# Mutating a minibinder against a rhodanese-like domain-containing protein

The target is a rhodanese-like domain-containing protein from Rhodospirillaceae bacterium.

Target sequence: MIGPSLLFVILLSFSLSQAALSEDAGLMTPETAWQKAENGELLIIDIRTQDEWDETGIAPDAALVSLYSDWGIPNLEFVTEILAALDGDKDKPFALICAGGVRTAFAADLLRDRGFSQVFDIGEGMLGSGDGPGWLARGLPTRECSDCT

Starting binder: NKFEEKLKKLEKFIEKNKNKPYGPFLEFIRSYLLKTNEDLGLEFLEEFEEKIILQDDDDLSEEEEEKKENKITALFFKFVEKDRERKAEEQQ

Modelled complex:
Amino acid sequence: MIGPSLLFVILLSFSLSQAALSEDAGLMTPETAWQKAENGELLIIDIRTQDEWDETGIAPDAALVSLYSDWGIPNLEFVTEILAALDGDKDKPFALICAGGVRTAFAADLLRDRGFSQVFDIGEGMLGSGDGPGWLARGLPTRECSDCT
Amino acid sequence: NKFEEKLKKLEKFIEKNKNKPYGPFLEFIRSYLLKTNEDLGLEFLEEFEEKIILQDDDDLSEEEEEKKENKITALFFKFVEKDRERKAEEQQ
């Protein structure tokens, strides 16, 4: 009886693949984001906390706009500060990075709802996720944020 | 009144979740509500009850707790944006 149970598993795997493909429009790998940023074609915005920036460093040239404080308090100026990092241009392309992709998936949707038209999500994050090993494990460059306080 | 009734439900939820990573955020929300327009605050509290309190689950993973925090943030940002718009209109 290779009936419903095996077919159900195959359909679940296929459905997950289709969902991942439909979500890929805004996903970007760390290597692609770094290459574009290095060429001046993309701004990377790190939305982690101050403690996280201090602990790992940041991508070179990344803008820093916390979604939450170190104490879990949301940044009420988040959307305003993202827009300021884009020089007031909601059509300027940028990529969000956090630790593991959960905060950036949320932040990308939040910003798209507010008219930002070119929002990319570095879904692997700094530390890795289900999308891949992450910025640090891939050996991509970082810098210390000497003025991250 | 109805604002106070719903605020007490939030306060119970805060006490239940005070040790969660978003416990301080919940206290911040409570403090904000006490300083804002009660009609807007009631809108928020009703939506928070419907989408957060009534959907609460004690056995969430760390990732599920983070997604719950983001959901609370989405509701709160919508409320703050409305409150700021109201304040701007009152200054005209």

All structures and effects described here come from a prediction model, not from measurement, and real binding may differ.

## Round 1: arginine 84 to tyrosine

Q: Binder Arg84, in helix 4, forms a salt bridge with target Glu77. Does tyrosine here reduce predicted binding?

A: Yes, sharply. Tyr84 finds no lasting partner, probably because its neutral ring cannot replace the charge pairing. Binder Val80 now meets target Leu76, but binder Asn70 loses its hydrogen bond to target Tyr68. The starting binder remains the working design.

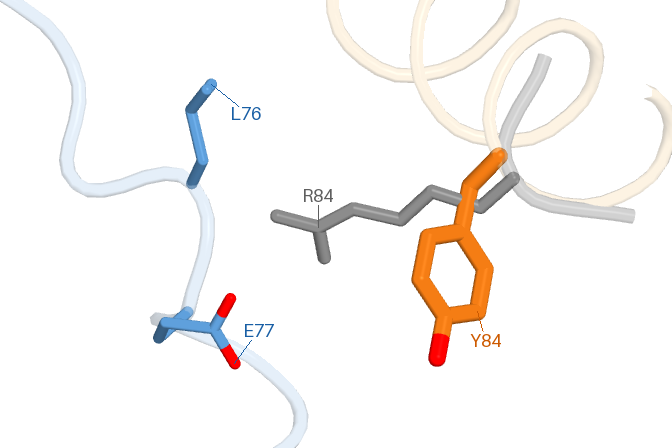
Arginine 84 to tyrosine near target Leu76 and Glu77, with the old side chain gray, the new one orange and target residues blue. Each close-up shows one of several predicted models, with close polar atoms joined by dashes; only those that persist from model to model count as bonds in the text.

## Round 2: phenylalanine 25 to tryptophan, alanine 74 to methionine, glutamate 81 to arginine

Q: Binder Phe25, in helix 2, rests on target Pro74. In helix 4, Ala74 touches target Phe106 and Glu81 pairs with target Arg114. How does this variant fare against the working design?

A: Far worse, with no reliable predicted complex. Larger side chains may crowd the interface, and Arg81 may repel target Arg114, but these effects cannot be separated.

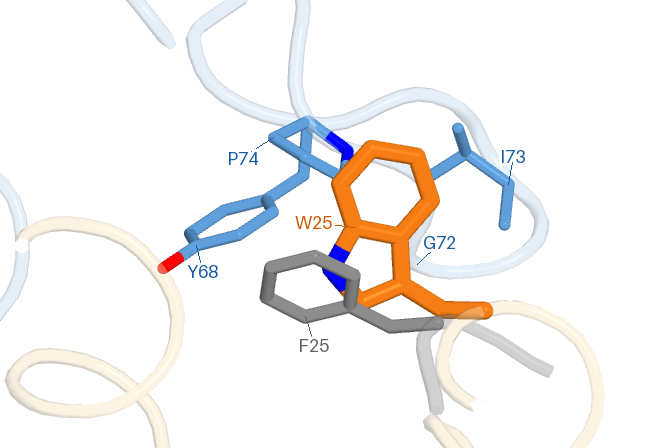
Phenylalanine 25 to tryptophan, overlaid on the earlier pose, near target Ile73 and Pro74.

## Round 3: proline 24 to isoleucine, glutamate 66 to phenylalanine, glutamate 69 to valine

Q: Binder Pro24, in helix 2, grazes target Trp71 and Ile73. In helix 4, Glu66 touches target Val102 and pairs with Arg103, while Glu69 lies against target Tyr68. Do these mutations make the binder less effective?

A: No, it is predicted to be about equally effective, and they are not kept. Ile24 settles against target Ile73, Phe66 retains Val102 without the salt bridge, and Val69 only brushes Tyr68. Gains and losses may cancel.

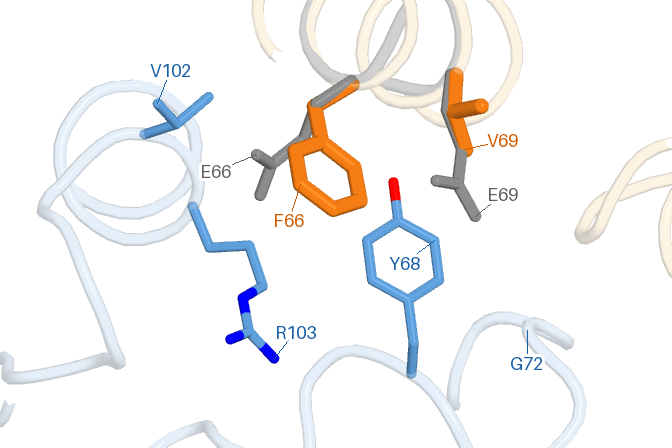
Glutamate 66 to phenylalanine and glutamate 69 to valine near target Tyr68, Val102 and Arg103.

## Round 4: arginine 30 to glutamate, isoleucine 72 to methionine

Q: Neither binder Arg30 (helix 2) nor Ile72 (helix 4) consistently touches the target. Is this variant likely to gain or lose affinity?

A: It is predicted to gain, and becomes the working design. The new residues also stay off the target, so contacts do not explain the improvement.

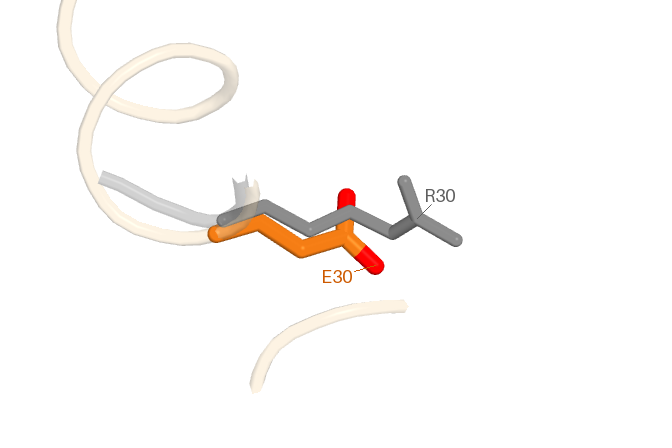
Arginine 30 to glutamate, with no target residue nearby.

## Round 5: glutamate 5 to lysine, glutamate 62 to aspartate, lysine 71 to arginine

Q: Binder Glu5 (helix 1), Glu62 and Lys71 (both helix 4) have no stable target partners. Do these mutations reduce binding?

A: No, predicted binding increases, and all three join the working design. None gains a contact, so the cause is unclear.

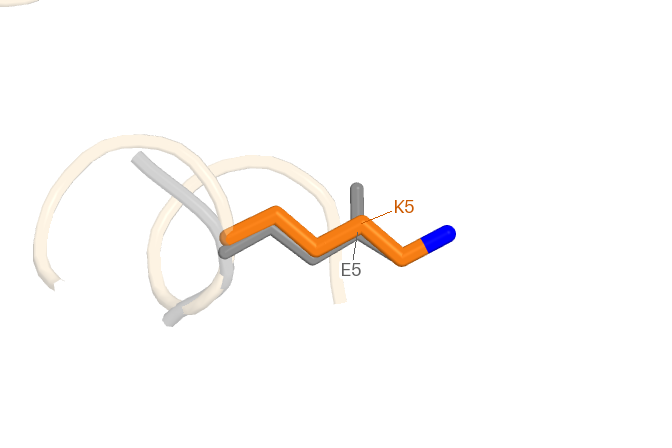
Glutamate 5 to lysine, with no target residue in range.

## Round 6: glutamate 66 to asparagine, glutamate 69 to phenylalanine

Q: Binder Glu66 engages target Val102 and Arg103, and Glu69 touches target Tyr68. How does this variant compare with the working design?

A: It fares worse in the prediction. Phe69 still meets Tyr68, but Asn66 loses the salt bridge and scarcely reaches Val102. Binder Arg84 gains a hydrogen bond to the target's Leu76 backbone, while binder Glu63, Asn70 and Phe77 lose links to target Val102, Tyr68 and Leu76, respectively. Helix 4 may sit less snugly.

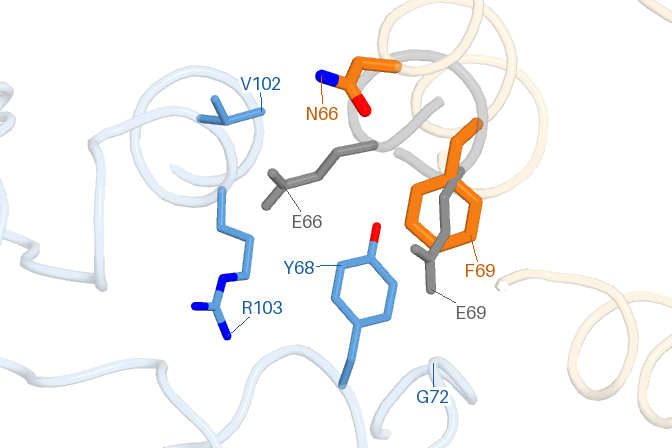
Glutamate 66 to asparagine and glutamate 69 to phenylalanine near target Tyr68, Val102 and Arg103.

## Round 7: tyrosine 32 to phenylalanine, glutamate 63 to aspartate, arginine 84 to lysine

Q: Binder Tyr32, in helix 2, is off the interface. In helix 4, Glu63 touches target Val102 and Arg84 pairs with target Glu77. Do these mutations make the binder less effective?

A: Yes, much less, by prediction. Lys84 keeps the salt bridge and Phe32 stays clear, but the shorter Asp63 hardly reaches Val102, and binder Phe77 leaves target Phe78. Keeping the charges is apparently not enough.

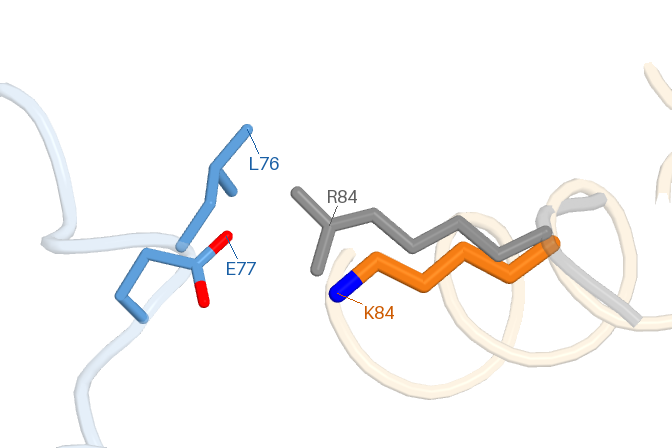
Arginine 84 to lysine near target Leu76 and Glu77.

## Round 8: leucine 34 to lysine, asparagine 70 to aspartate, phenylalanine 77 to tryptophan

Q: Binder Leu34, in helix 2, makes no lasting target contact. In helix 4, Asn70 hydrogen-bonds to target Tyr68 and touches Phe106, while Phe77 nestles among target Pro74, Asn75, Leu76, Phe78 and Leu110. Is affinity likely to rise or fall?

A: It is expected to fall steeply, and no credible complex emerges. Tryptophan may overfill this largely hydrophobic site, though either new charge could also be responsible.

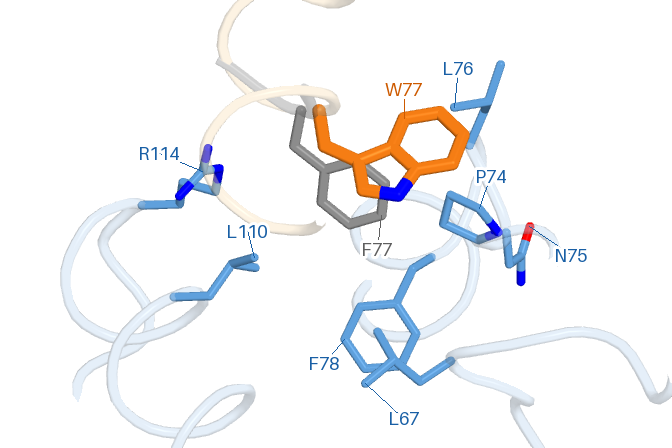
Phenylalanine 77 to tryptophan, overlaid on the earlier pose, near target Pro74, Leu76, Phe78 and Leu110.

## Round 9: tyrosine 22 to phenylalanine

Q: Binder Tyr22 lies in a loop, without a steady target partner. Does removing its hydroxyl reduce binding?

A: Yes, predicted binding drops. Phe22 has no partner either, leaving the result unexplained by contacts.

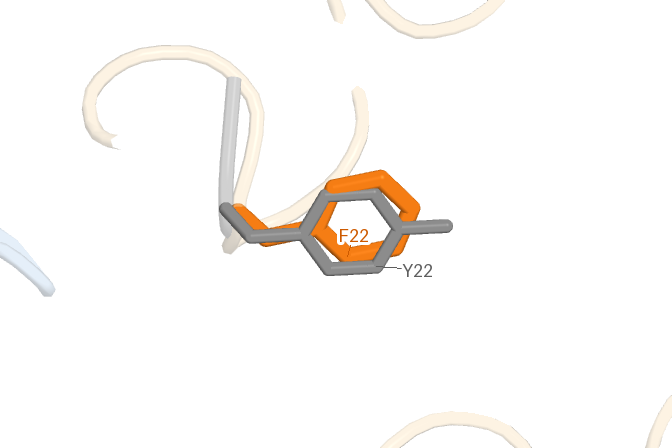
Tyrosine 22 to phenylalanine, with no target residue nearby.

## Round 10: phenylalanine 25 to asparagine, glutamate 63 to histidine, glutamate 66 to valine

Q: Binder Phe25 covers target Pro74, Glu63 and Glu66 touch target Val102, and Glu66 also pairs with target Arg103. How does this variant fare?

A: Far worse in the model. Asn25 hydrogen-bonds to the target backbone at Trp71 and Gly72, and binder Phe28 and Phe76 pick up Pro74. However, His63 disengages, Val66 lacks the salt bridge, and binder Glu69 and Asn70 lose their links to target Tyr68. The new bonds apparently cannot compensate.

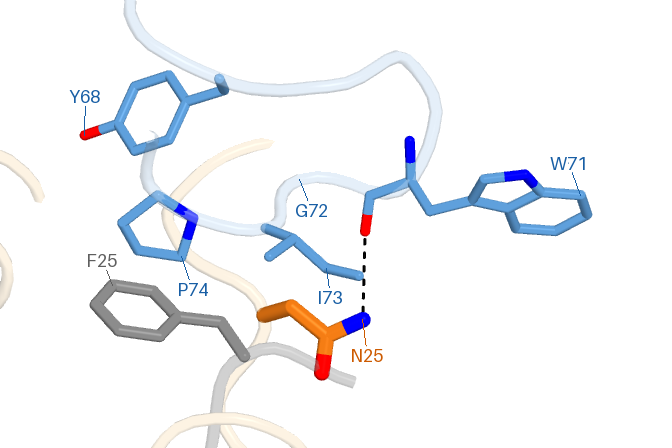
Phenylalanine 25 to asparagine near target Trp71, Gly72 and Pro74.

## Round 11: arginine 84 to phenylalanine

Q: Binder Arg84 pairs with target Glu77. Does phenylalanine here make the binder less effective?

A: Yes, predicted binding is much weaker. Phe84 has no stable partner, binder Asn70 trades its hydrogen bond with target Tyr68 for one with the Val102 backbone, and binder Glu63 leaves Val102. As with tyrosine, losing the charge pair seems to unsettle distant parts of helix 4.

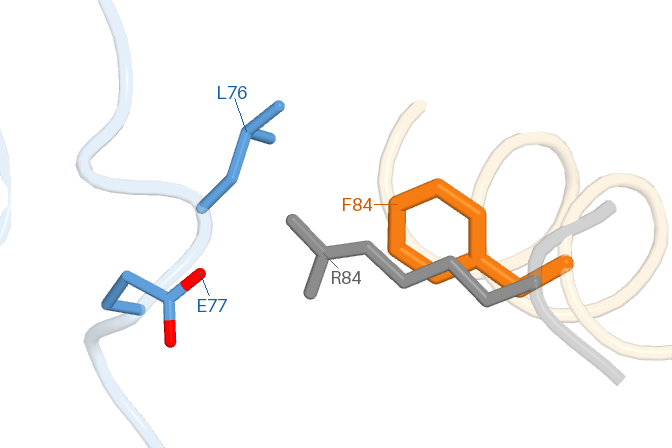
Arginine 84 to phenylalanine near target Leu76 and Glu77.

## Round 12: valine 80 to proline

Q: Binder Val80, in helix 4, just skims target Leu76. Is this variant likely to gain or lose affinity?

A: A large loss is predicted, with no dependable binding position. Proline lacks the backbone NH that a helix needs, and probably distorts the main binding helix.

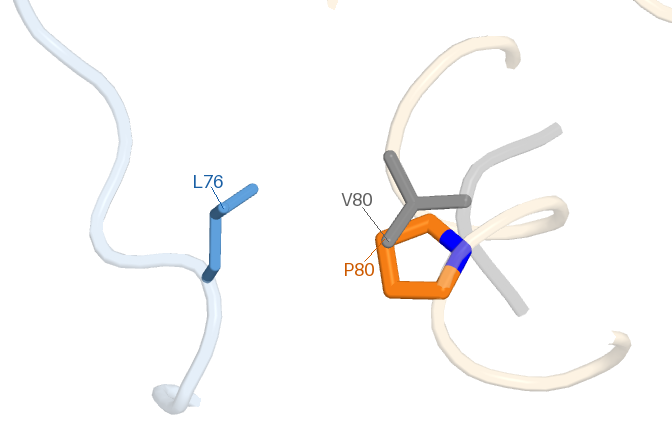
Valine 80 to proline, overlaid on the earlier pose, near target Leu76.

## Round 13: phenylalanine 25 to leucine, glutamate 66 to aspartate, asparagine 70 to histidine

Q: Binder Phe25 meets target Pro74, Glu66 engages target Val102 and Arg103, and Asn70 contacts target Tyr68 and Phe106. Do these mutations reduce binding?

A: Yes, in the prediction. Leu25 and His70 preserve the old contacts, but Asp66 drops the salt bridge and only grazes Val102. Binder Glu63 and Glu69 also lose their partners, which may outweigh extra packing around target Pro74 and Leu67.

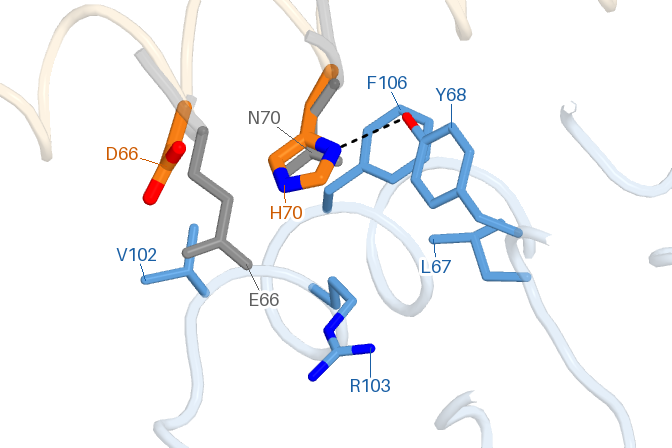
Asparagine 70 to histidine and glutamate 66 to aspartate near target Tyr68, Val102, Arg103 and Phe106.

## Round 14: glutamate 69 to histidine

Q: Binder Glu69 lies against target Tyr68. How does histidine here compare with the working design?

A: It is predicted to fare better, and is carried forward. His69 keeps Tyr68, adds target Gly72 and hydrogen-bonds to its backbone. Binder Pro24 and Thr73 gain target Trp71 and Pro74, respectively, although binder Phe77 leaves target Phe78. A ring that both packs and hydrogen-bonds seems to suit this target loop.

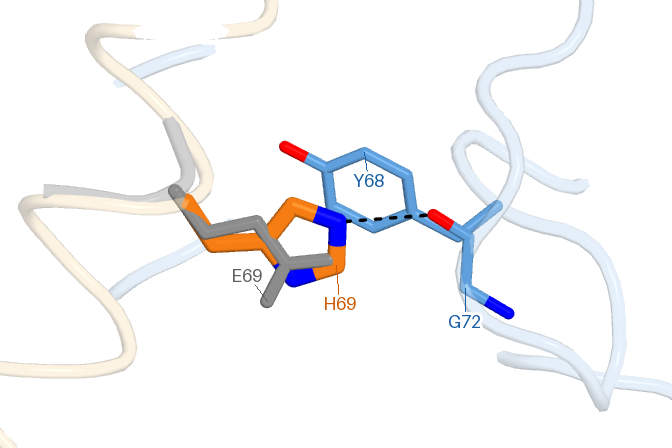
Glutamate 69 to histidine near target Tyr68 and Gly72.

## Round 15: glutamate 81 to threonine

Q: Binder Glu81 forms a salt bridge with target Arg114. Does threonine make the binder less effective?

A: No, predicted binding is about the same, and Glu81 stays. Thr81 hardly reaches Arg114, suggesting that this salt bridge contributes little.

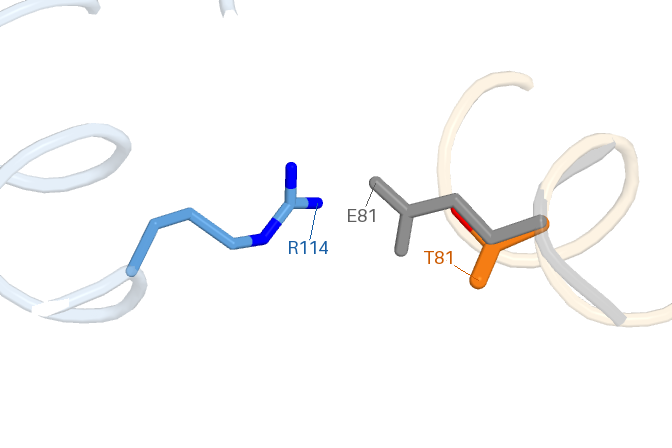
Glutamate 81 to threonine near target Arg114.

## Round 16: phenylalanine 25 to valine, glutamate 66 to proline, glutamate 81 to lysine

Q: Binder Phe25 now covers target Ile73 and Pro74. Glu66 engages target Val102 and Arg103, and Glu81 pairs with target Arg114. Is affinity likely to rise or fall?

A: It is expected to fall sharply, and the model cannot place the binder with confidence. Reduced packing, a helical proline and charge repulsion are all plausible causes.

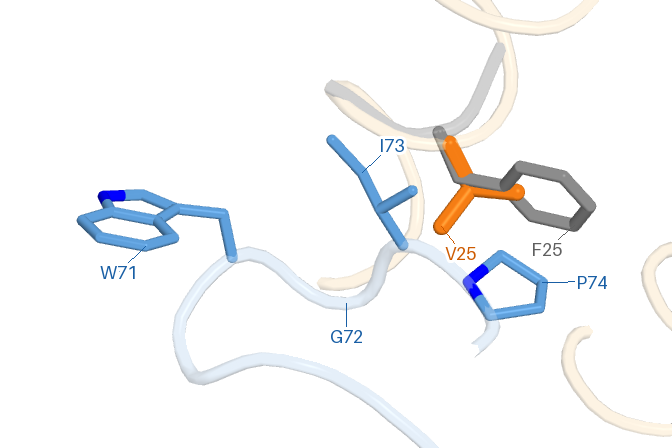
Phenylalanine 25 to valine, overlaid on the earlier pose, near target Ile73 and Pro74.

## Round 17: phenylalanine 28 to arginine

Q: Binder Phe28, in helix 2, rests against target Ile73 and Leu76. Does arginine reduce binding?

A: No, predicted binding roughly holds, and the working design is unchanged. Arg28 loses Leu76 but keeps Ile73, perhaps through its long aliphatic stem.

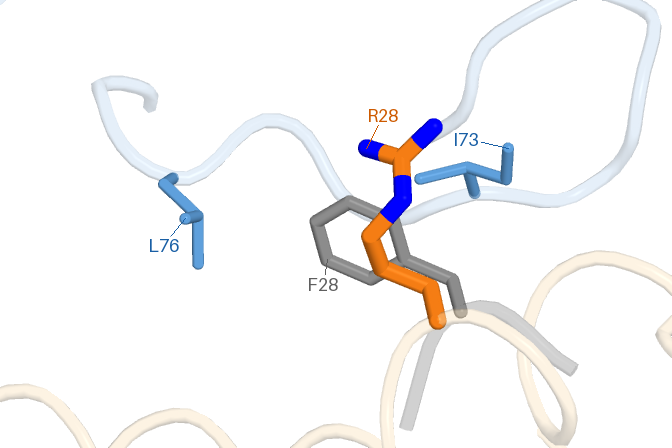
Phenylalanine 28 to arginine near target Ile73 and Leu76.

## Round 18: phenylalanine 13 to tyrosine, histidine 69 to glutamine, asparagine 70 to proline

Q: Binder Phe13, in helix 1, is off the interface. His69 engages target Tyr68 and Gly72, and Asn70 contacts target Tyr68 and Phe106. How does this variant fare?

A: Far worse, by prediction. Tyr13 stays clear and Gln69 keeps the backbone hydrogen bond, but Pro70 loses the bond to Tyr68. Binder Pro24 leaves target Trp71, and Glu63 and Glu66 leave target Val102. Proline may bend helix 4, though it is not tested alone.

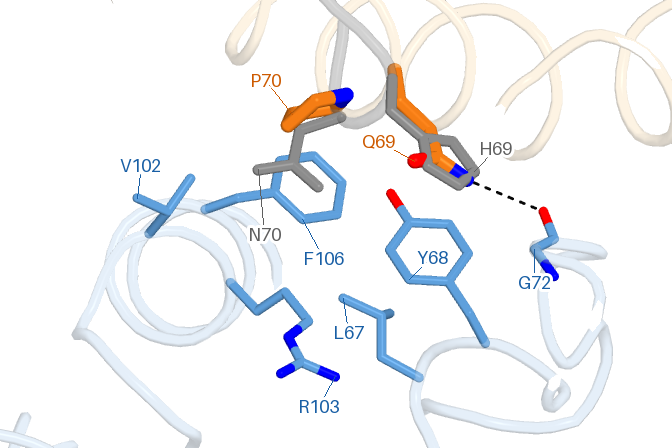
Asparagine 70 to proline and histidine 69 to glutamine near target Tyr68, Gly72 and Phe106.

## What this target wants from a binder

The best design comes from round 14 and is predicted to bind far better than the start, with a confidently modelled interface. It carries Lys5, Glu30, Asp62, His69, Arg71 and Met72.

Final binder: NKFEKKLKKLEKFIEKNKNKPYGPFLEFIESYLLKTNEDLGLEFLEEFEEKIILQDDDDLSDEEEEKKHNRMTALFFKFVEKDRERKAEEQQ

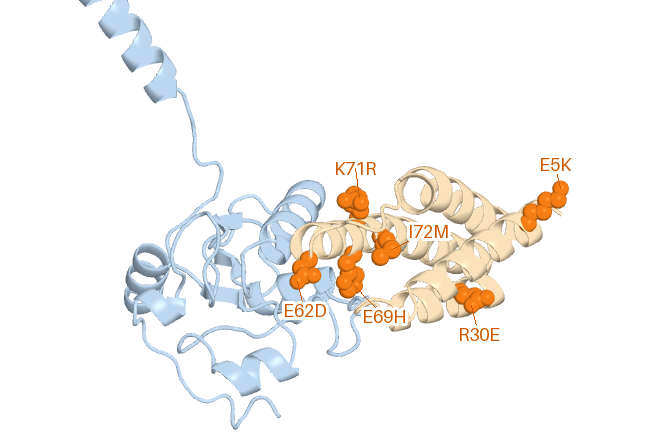
The final complex, with the target pale blue, the binder pale orange and mutated side chains as orange spheres.

The predictions favor an unbroken helix 4, with arginine at binder position 84 facing target Glu77 and histidine at 69 beside target Tyr68 and Gly72. Both preferences rest on single mutations, as does the unexplained preference for binder Tyr22.

The modelled interface also relies on binder Phe77 against target Leu76 and Leu110, small Ala74 against target Phe106, and hydrophobic Phe25 over target Ile73 and Pro74. Polar binder Asn70 and Thr73 hydrogen-bond to target Tyr68, while the long glutamates at 63 and 66 reach target Val102. These positions are changed only in combinations or not at all, so their individual needs are less certain.

Binder positions 28 and 81 tolerate arginine and threonine, respectively. The predictions argue against proline in helix 4 and aromatic rings at 84, and more tentatively against aspartate at 63 or 66, positive charge at 81, and extra bulk at 25, 74 or 77.